# Reading Swaps in a Nanobody Against a DUF2284 Domain

The target is a DUF2284 domain-containing protein from Bacteria.

Target sequence: MAEDCERVLERVMSLLKERGASDVVLVDSGDIVVDERVRLKCRVPVCDSYGKNLMCPPFVPSVAEFRKALRNYCHGILIQVSDELNETSVNAPTEEVLLPARKLHELVNMGEREAFTAGFRFAAGFIGGCCRLCDECVVLQGGTSCRFPFKARPSMEAMGIDVTATAEKAGLSVSFPIRNKVTWTGLILL

Starting binder, a nanobody, numbered straight along its chain: QVQLVESGGGLVQAGGSLRLSCAASGFTFPINEEAWYRQAPGKEREWVAAITVGDGGTRYADSVKGRFTISRDNAKNTVYLQMNSLKPEDTAVYYCNVISIPGSSIRLDYWGQGTQVTVSA

The predicted pose of the binder on its target:
Amino acid sequence: MAEDCERVLERVMSLLKERGASDVVLVDSGDIVVDERVRLKCRVPVCDSYGKNLMCPPFVPSVAEFRKALRNYCHGILIQVSDELNETSVNAPTEEVLLPARKLHELVNMGEREAFTAGFRFAAGFIGGCCRLCDECVVLQGGTSCRFPFKARPSMEAMGIDVTATAEKAGLSVSFPIRNKVTWTGLILL
Amino acid sequence: QVQLVESGGGLVQAGGSLRLSCAASGFTFPINEEAWYRQAPGKEREWVAAITVGDGGTRYADSVKGRFTISRDNAKNTVYLQMNSLKPEDTAVYYCNVISIPGSSIRLDYWGQGTQVTVSA
């Protein structure tokens, strides 16, 4: 017998908060903003990961394919992990900036697994930024099989999600601490 | 190294004017939005004004509309808050806030140290 959806959603969200998510918000799948222009930024010089990571374009589904799949989901859980920045570490992606992104990835894996175990067999997690599980993705040596197929996940922006607009619709308030801060955002679809 | 250097605060009589500046330097990623916040003693911090770097759109809290103007010098990466018709209730520490969104899933928030504005009756 399938477990009640509301109870599963509450359990996943509580787990994520307990395990260190800075914010966790439930959204309707219809409030997830998808915009093809997000993928244009993957091809412009700012993004180094295009073609260099199996979880990045062109190896992931197209935005059109994602839009179709999204119609079959009812809910999303937005997850944020934030951390303070010291005054010296804000230029290229440093360990200080990336550590919360790795924690976000772990939380996304954890929440997706909990939902899957509870009967949501199509539960799908999305991280912030490119997958960073390996020092060098197998694709750079011609490989086609990921070393961590159950943990590696594409990003929200790789699917064409406008993360800023989606978070705004979800009512995620901008935290304004006096200290400098980095925030990474991810999603679990159910 | 990122720096936000605020200036222009001080003591002024009611009805007077001050111009606050916040010079931003050391950013590798584009700045997306800049804002001013203020916090009076014993009160919660409140938003005052914001400017979007791309289109130059400005927004103001109701309490300062018509009296304050936010503007930006893109060449100097400096944001200004022109404060006219100052009232004693404008007395607060004013903070510069810079927001950078280098990828849509990552947001960076930076804050200045604050500059005191005191408006005497």

The structures and the effect of every swap are computed from modelled interfaces; none of it has been measured in an experiment.

## Round 1: N32Y, T52K, G103L, I106M

The template is always the best design so far, and here it is the starting binder. What happens when four swaps arrive together, one in CDR1, one in CDR2 and two in CDR3?

Prediction: the new design is more likely to bind, by the model, and all four swaps carry forward. In the old binder, Asn32, Thr52 and Gly103 have no steady contact with the target. Now Tyr32 lies against the target's Thr164, Lys52 forms a salt bridge with its Glu168, and Leu103 covers its Trp184. Met106 keeps Ile106's contacts with Val182 and Trp184 and adds Val97. New side chains reaching the target probably help, but the round can't say which matters most.

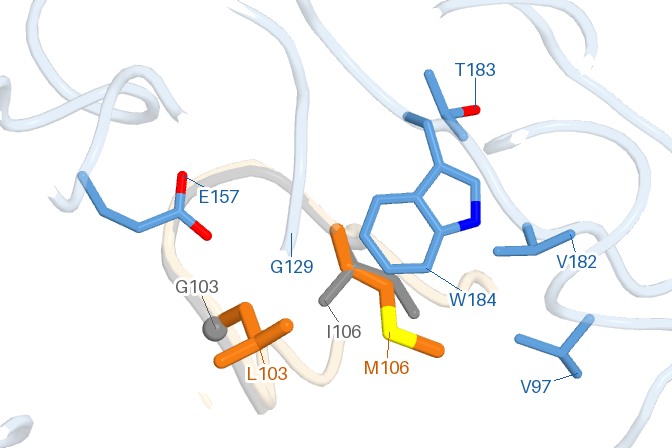
Close-up of I106M and G103L beside target residues Val97, Val182 and Trp184, with the old side chains gray, the new ones orange and the target blue. Only one of the repeated predictions is pictured each time, with dashes for its possible hydrogen bonds; the description keeps to bonds found in a majority of the models.

## Round 2: T28L, S105H

Thr28 is in CDR1 and Ser105 in the middle of CDR3. Can both take a larger side chain?

Prediction: the model finds this variant less likely to bind, so the template stays. Leu28 still touches the target's Asn91, as Thr28 does. His105 keeps Ser105's hydrogen bonds to Glu157 and to the backbone of Gly129, and spreads over Trp184 too. Elsewhere, however, the binder's Leu103 leaves Trp184, and Ser104 loses its bonds to the backbone of Val163 and Thr164. A likely reason is that the bulkier histidine disturbs its neighbors, though T28L may share the blame.

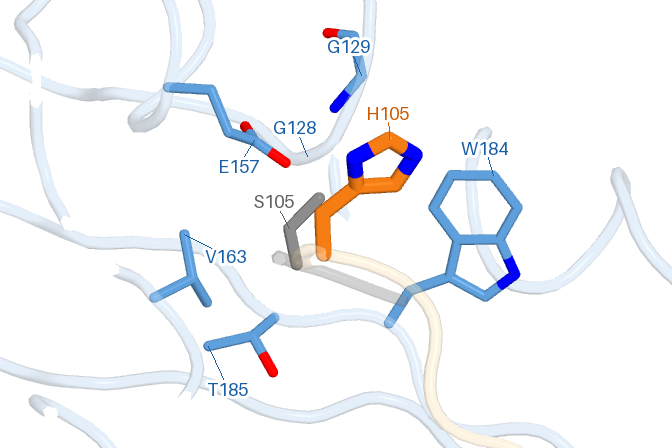
Close-up of S105H with target residues Gly129, Glu157 and Trp184.

## Round 3: M106Y, R107V

These neighbors sit in CDR3, alongside a target strand. Does an aromatic ring at 106, with a shorter, uncharged side chain at 107, improve the fit?

Prediction: binding is less likely, by the model, and the template is unchanged. Tyr106 holds Met106's contacts with Val97, Val182 and Trp184 and adds Pro93. Val107 keeps the backbone pairing with the target's Thr183. The losses are next door: Leu103 comes off Trp184, and Ser104 gives up its contacts with Val163. Tyrosine's stiffer bulk may be the cause, but the two swaps aren't separated.

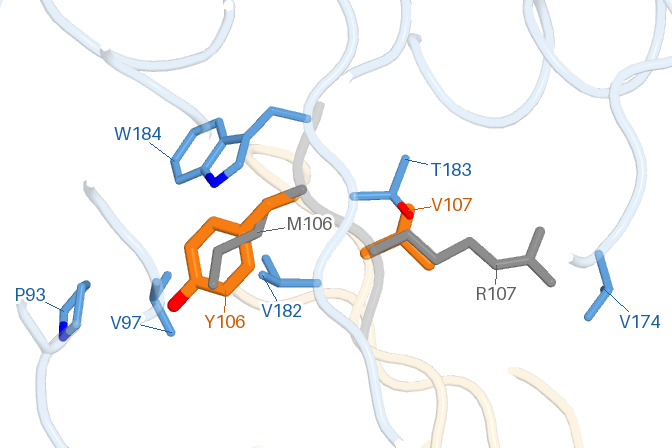
Close-up of M106Y and R107V with target residues Pro93, Val97, Val182 and Thr183.

## Round 4: F27P, T28S, S105D, Y110N

Two CDR1 swaps join two in CDR3. One of them, S105D, brings a negative charge to a spot where Ser105 bonds to the target's Glu157. How does the set fare?

Prediction: far less likely to bind, by the model; none of the four is kept. The modelled complex is too uncertain for new contacts to be read. What is at stake is clearer: in the template, Thr28 touches Asn91, Ser105 bonds to Glu157 and Gly129, and Tyr110 rests on Val90 and Asn180. Asp105 would put like charges near each other at Glu157, a plausible contributor among four.

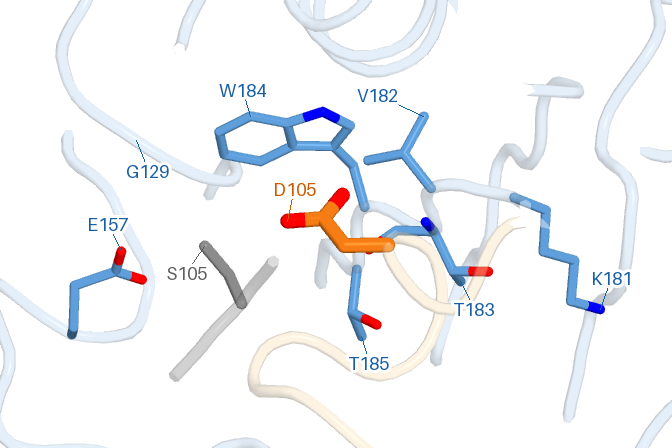
Close-up of S105D, laid onto the earlier design's pose, with target residues Gly129, Glu157 and Thr185.

## Round 5: I101H

Ile101, in CDR3, touches the target's Thr164. What does a polar ring do there?

Prediction: about as likely to bind as the template, by the model, so Ile101 stays. His101 still rests on Thr164 and adds a hydrogen bond to it, and the binder's Ser104 gains one as well. The extra polar contacts seem to buy nothing on this template, and the contacts don't show why.

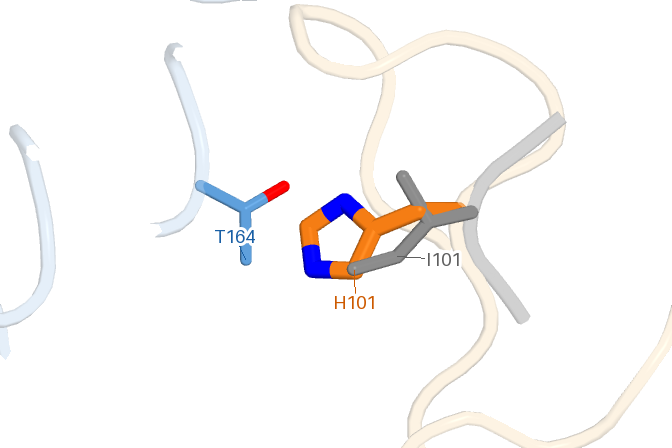
Close-up of I101H with target residue Thr164.

## Round 6: I101T

What if the same position takes a smaller side chain?

Prediction: no real change in the modelled likelihood of binding, and the template stands. Thr101 makes only slight contact with the target's Thr164, where Ile101 rests more firmly. That so little follows suggests Ile101 contributes modestly here.

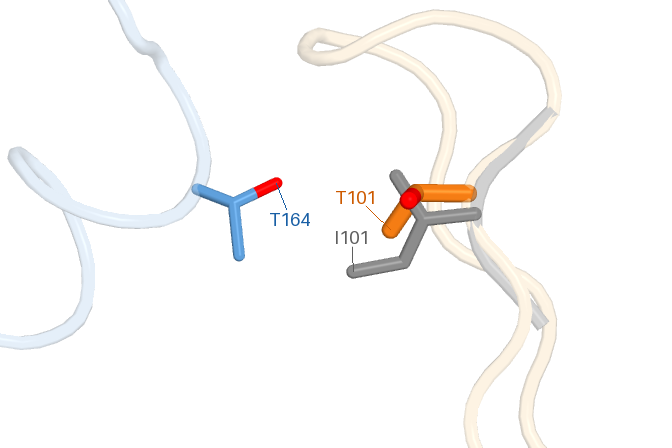
Close-up of I101T with target residue Thr164.

## Round 7: S105F, D109E

Ser105 becomes a large aromatic, while Asp109, later in CDR3, keeps its charge on a longer side chain. Is this a better match?

Prediction: the model calls it far less likely to bind, and both swaps are dropped. Glu109 gains a hydrogen bond to the target's Ser175 and contact with Lys181. Phe105 covers Gly128, Gly129, Glu157 and Trp184, but cannot replace serine's side-chain hydrogen bonds to Glu157 and the Gly129 backbone. Losing that polar anchor is the likelier reason, although the swaps were tried only as a pair.

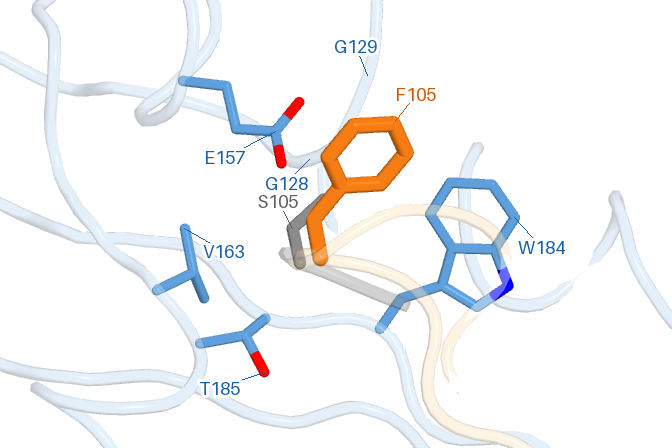
Close-up of S105F with target residues Gly129, Glu157 and Trp184.

## Round 8: F27T, D109L

Phe27, in CDR1, only grazes the target's Asn91. Asp109 pairs with Lys181 through its backbone. Can both be replaced?

Prediction: less likely to bind, in the model's view; the template holds. Thr27 has no steady target contact. Leu109 keeps the backbone pairing and gains contact with Lys181, while the binder's Tyr110 loses its bond to the Val90 backbone. Removing a negative charge near Lys181 may cost something, but F27T clouds the reading.

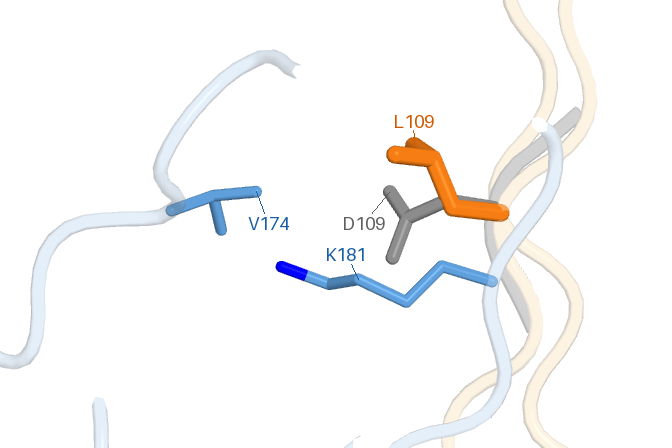
Close-up of D109L with target residues Val174 and Lys181.

## Round 9: L103Q

Leu103 lies on the target's Trp184. Would a polar side chain serve as well?

Prediction: binding is about equally likely, by the model, and Leu103 remains. Gln103 stays against Trp184 and adds a hydrogen bond to Glu157, while Tyr110 loses its contacts with Val90. The gain and the loss may offset each other.

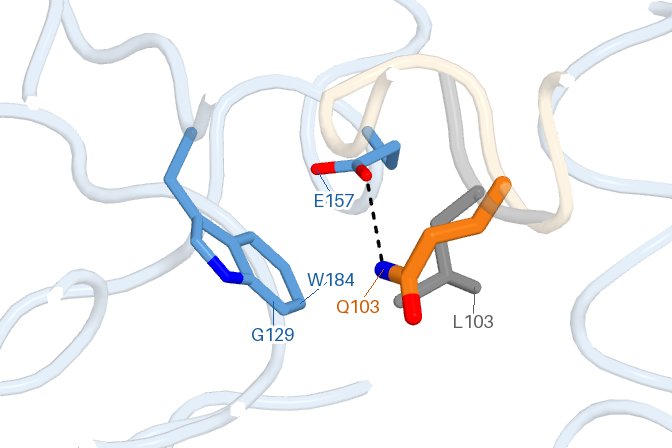
Close-up of L103Q with target residues Glu157 and Trp184.

## Round 10: I99V, S100V

Both residues are in CDR3, and neither has a steady contact with the target. Can swaps there matter?

Prediction: yes, this design is more likely to bind, by the model, and both valines join the template. Neither valine touches the target. Elsewhere, the binder's Thr28 gains a hydrogen bond to Asn91, while Val2 and Tyr110 each lose a contact with Val90. These shifts don't explain the gain; an effect on the loop's own shape is possible but unseen.

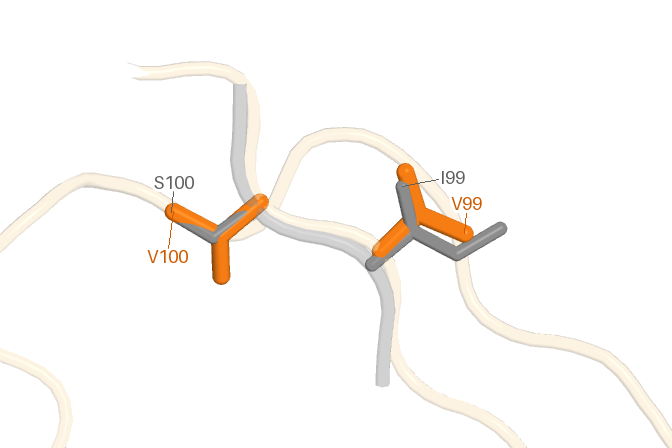
Close-up of I99V and S100V, with no target residue near enough to be drawn.

## Round 11: K52E, I101H, S104L, M106F

One swap reverses a charge in CDR2 and three alter CDR3. What does the set do?

Prediction: far less likely to bind, by the model, and nothing is carried forward. Glu52 loses Lys52's salt bridge with the target's Glu168, as expected between like charges. Leu104 gives up Ser104's hydrogen bonds to Val163 and Thr164 for contact with Val38 and Val163. His101 still touches Thr164, and Phe106 keeps all of Met106's contacts. The lost polar bonds are the likeliest cause, with no way to apportion it.

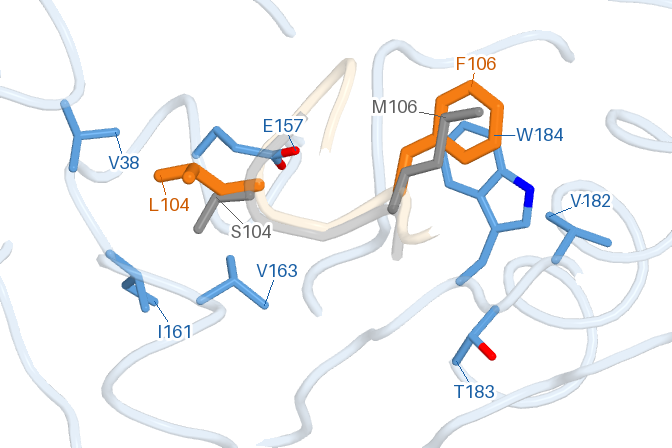
Close-up of S104L and M106F with target residues Val38, Val163, Val182 and Trp184.

## Round 12: S104T

Ser104 bonds to the target around Val163 and Thr164. Does one more methyl group matter?

Prediction: hardly; the model rates binding about as likely, and Ser104 stays. Thr104 keeps those bonds and adds others to Asp162 and Thr164, plus contact with Glu157. Meanwhile Ser105 loses its backbone bond to Glu157. Threonine preserves the hydroxyl, which probably explains why it is tolerated.

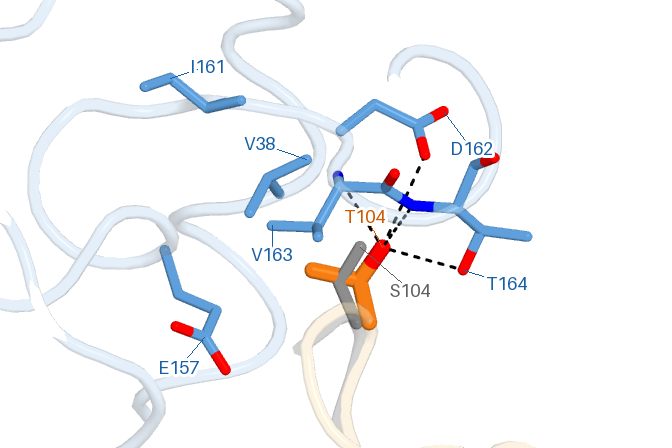
Close-up of S104T with target residues Asp162, Val163 and Thr164.

## Round 13: Y32S, Y110S

Two tyrosines, one in CDR1 and one late in CDR3, become serines. How much do the rings contribute?

Prediction: the variant is less likely to bind, by the model, and both tyrosines stay. Tyr32 rests on the target's Thr164 and bonds to Glu168; Ser32 has no steady contact. Tyr110 covers Thr88, Val90 and Asn180, whereas Ser110 only grazes the last two. Serine is probably too small to fill either place, though the shares of the two are unknown.

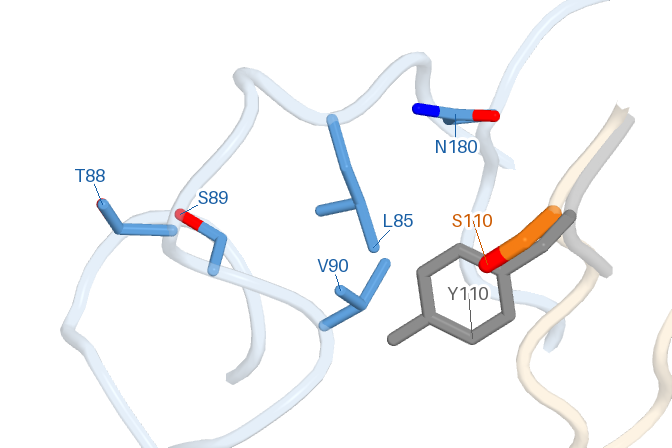
Close-up of Y110S with target residues Thr88, Val90 and Asn180.

## Round 14: T28I, Y32L, S105G, R107K

Here two CDR1 swaps remove hydroxyls, S105G removes a side chain, and R107K keeps a positive charge. Does the interface survive?

Prediction: the model makes binding far less likely, and the template is kept. The pose is too uncertain to read new contacts. In the template, Thr28 bonds to the target's Asn91, Tyr32 to Glu168, and Ser105 to Glu157 and Gly129. The replacements at those three positions cannot make such side-chain bonds, a reasonable but unproven explanation.

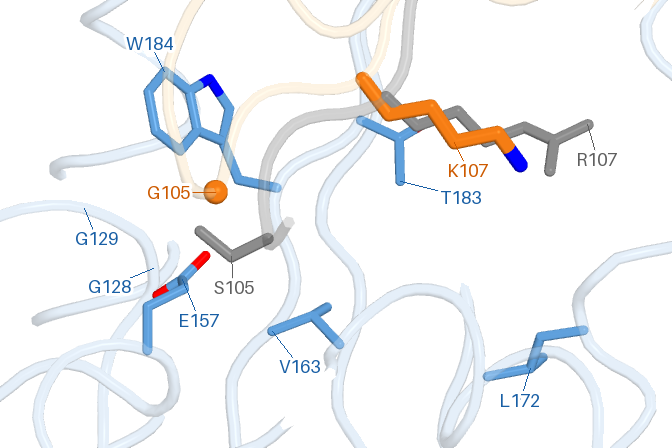
Close-up of S105G and R107K with target residues Gly129, Glu157 and Thr183.

## Round 15: I101Y, S105Y

Can CDR3 carry two more tyrosines?

Prediction: far less likely to bind, by the model; neither is adopted. Tyr101 still touches the target's Thr164. Tyr105 spreads over Gly128, Gly129, Glu157 and Trp184 but loses Ser105's hydrogen bonds to Glu157 and the Gly129 backbone. Leu103 also leaves Trp184. Size at 105 is a probable problem, with I101Y a possible partner in it.

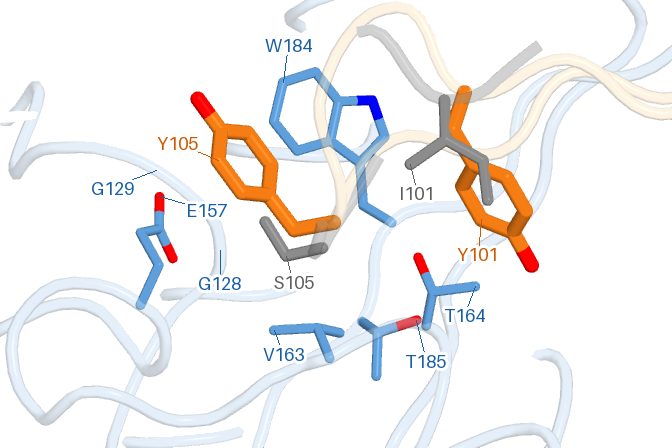
Close-up of S105Y and I101Y with target residues Glu157, Thr164 and Trp184.

## Round 16: F29M, S105L

Phe29, in CDR1, lies on the target's Val90. What if it becomes methionine while Ser105 becomes leucine?

Prediction: the model again sees binding as far less likely, and the template is untouched. Met29 scarcely reaches Val90. Leu105 touches Glu157 and Trp184 but loses all of Ser105's hydrogen bonds, including the backbone pairing with Thr185. A greasy side chain seems a poor substitute in this polar spot, though F29M may add to the loss.

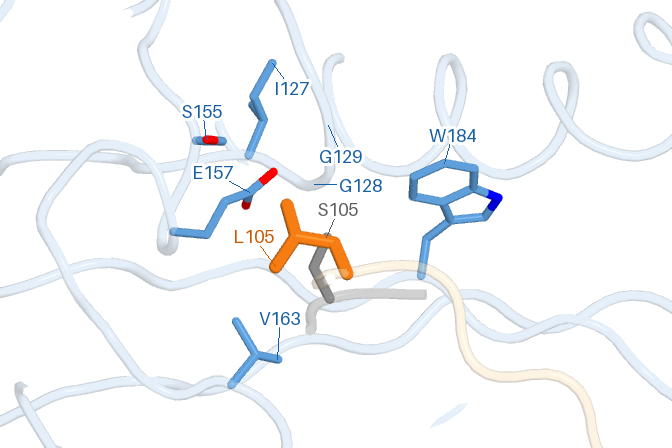
Close-up of S105L with target residues Gly129, Glu157 and Trp184.

## Round 17: I101H

This swap returns, now on a template that carries Val99 and Val100. Is the answer the same?

Prediction: this time the design is more likely to bind, by the model, and His101 joins the template. It keeps contact with the target's Thr164 and adds a hydrogen bond, as does Ser104. Arg107 also gains a bond to the Ser173 backbone, which did not appear when the swap was first tried. That may be the difference, and it shows that a swap's value depends on its surroundings.

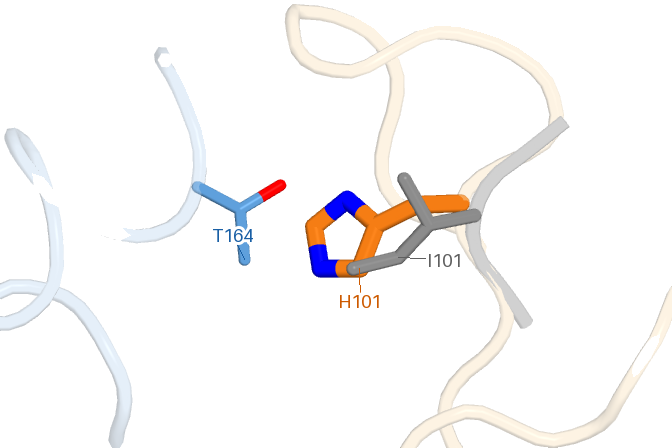
Close-up of I101H with target residue Thr164.

## Round 18: R107N, L108Q

Arg107 reaches the target's Ser173, and Leu108 rests on Val90 and Val182. Can shorter or more polar side chains replace them?

Prediction: far less likely to bind, by the model, so the template stays. Asn107 keeps the backbone pairing with Thr183 but loses Ser173. Gln108 still touches Val182, trading Val90 for Leu85. Asparagine's shorter reach and glutamine's polarity beside valines probably both hurt, but they are not tested apart.

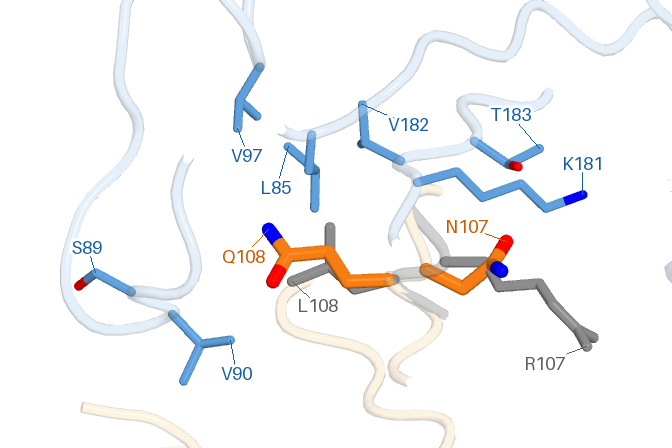
Close-up of L108Q and R107N with target residues Leu85, Val90, Val182 and Thr183.

## The best design

The template after Round 17 is the overall best, and the model rates it far more likely to bind than the starting binder. It carries N32Y, T52K, I99V, S100V, I101H, G103L and I106M.

Final binder sequence: QVQLVESGGGLVQAGGSLRLSCAASGFTFPIYEEAWYRQAPGKEREWVAAIKVGDGGTRYADSVKGRFTISRDNAKNTVYLQMNSLKPEDTAVYYCNVVVHPLSSMRLDYWGQGTQVTVSA

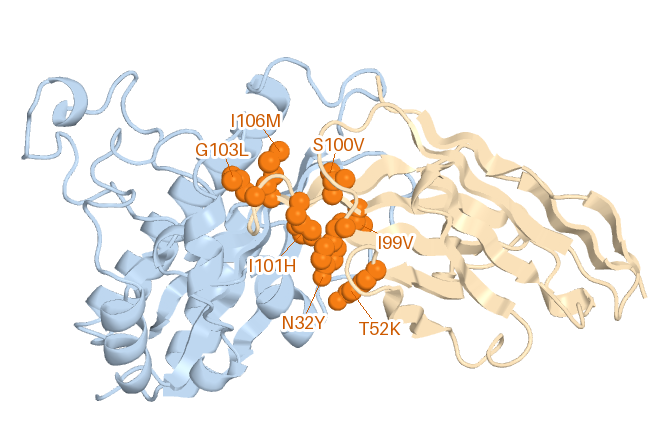
The whole final complex, with the target pale blue, the binder pale orange and the side chains that differ from the start shown as orange spheres.

## What this target wants from a binder

The predictions favor a CDR3 that pairs by backbone with the target strand from Lys181 to Thr185, with side chains matched to each neighbor. Position 105 gives the most consistent signal: a small hydroxyl suits Glu157 and Gly129, and every replacement tried, whether large, charged or lacking a side chain, sits in a losing set. None was tested alone, so the lesson is strong but not isolated.

Around it, 106 favors flexible, greasy methionine against Val97, Val182 and Trp184; the sets with tyrosine or phenylalanine there lose. Position 108 appears to want a greasy side chain near Val90 and Val182, and 107 a long, positive one that can reach Ser173. Positions 103 and 104 are more forgiving: glutamine and threonine, respectively, change little. At 101, histidine helps only once Val99 and Val100 are present.

At the edges, the predictions favor tyrosine at 32, near Thr164 and Glu168, and at 110, near Val90 and Asn180. They also favor lysine at 52 to meet the negative charge of Glu168, and threonine at 28 to bond with Asn91. The things to avoid are negative charge facing Glu157 or Glu168, bulk at 105, and tyrosines cut down to small side chains. Most of these warnings come from combined swaps, so single swaps would be the way to sharpen them.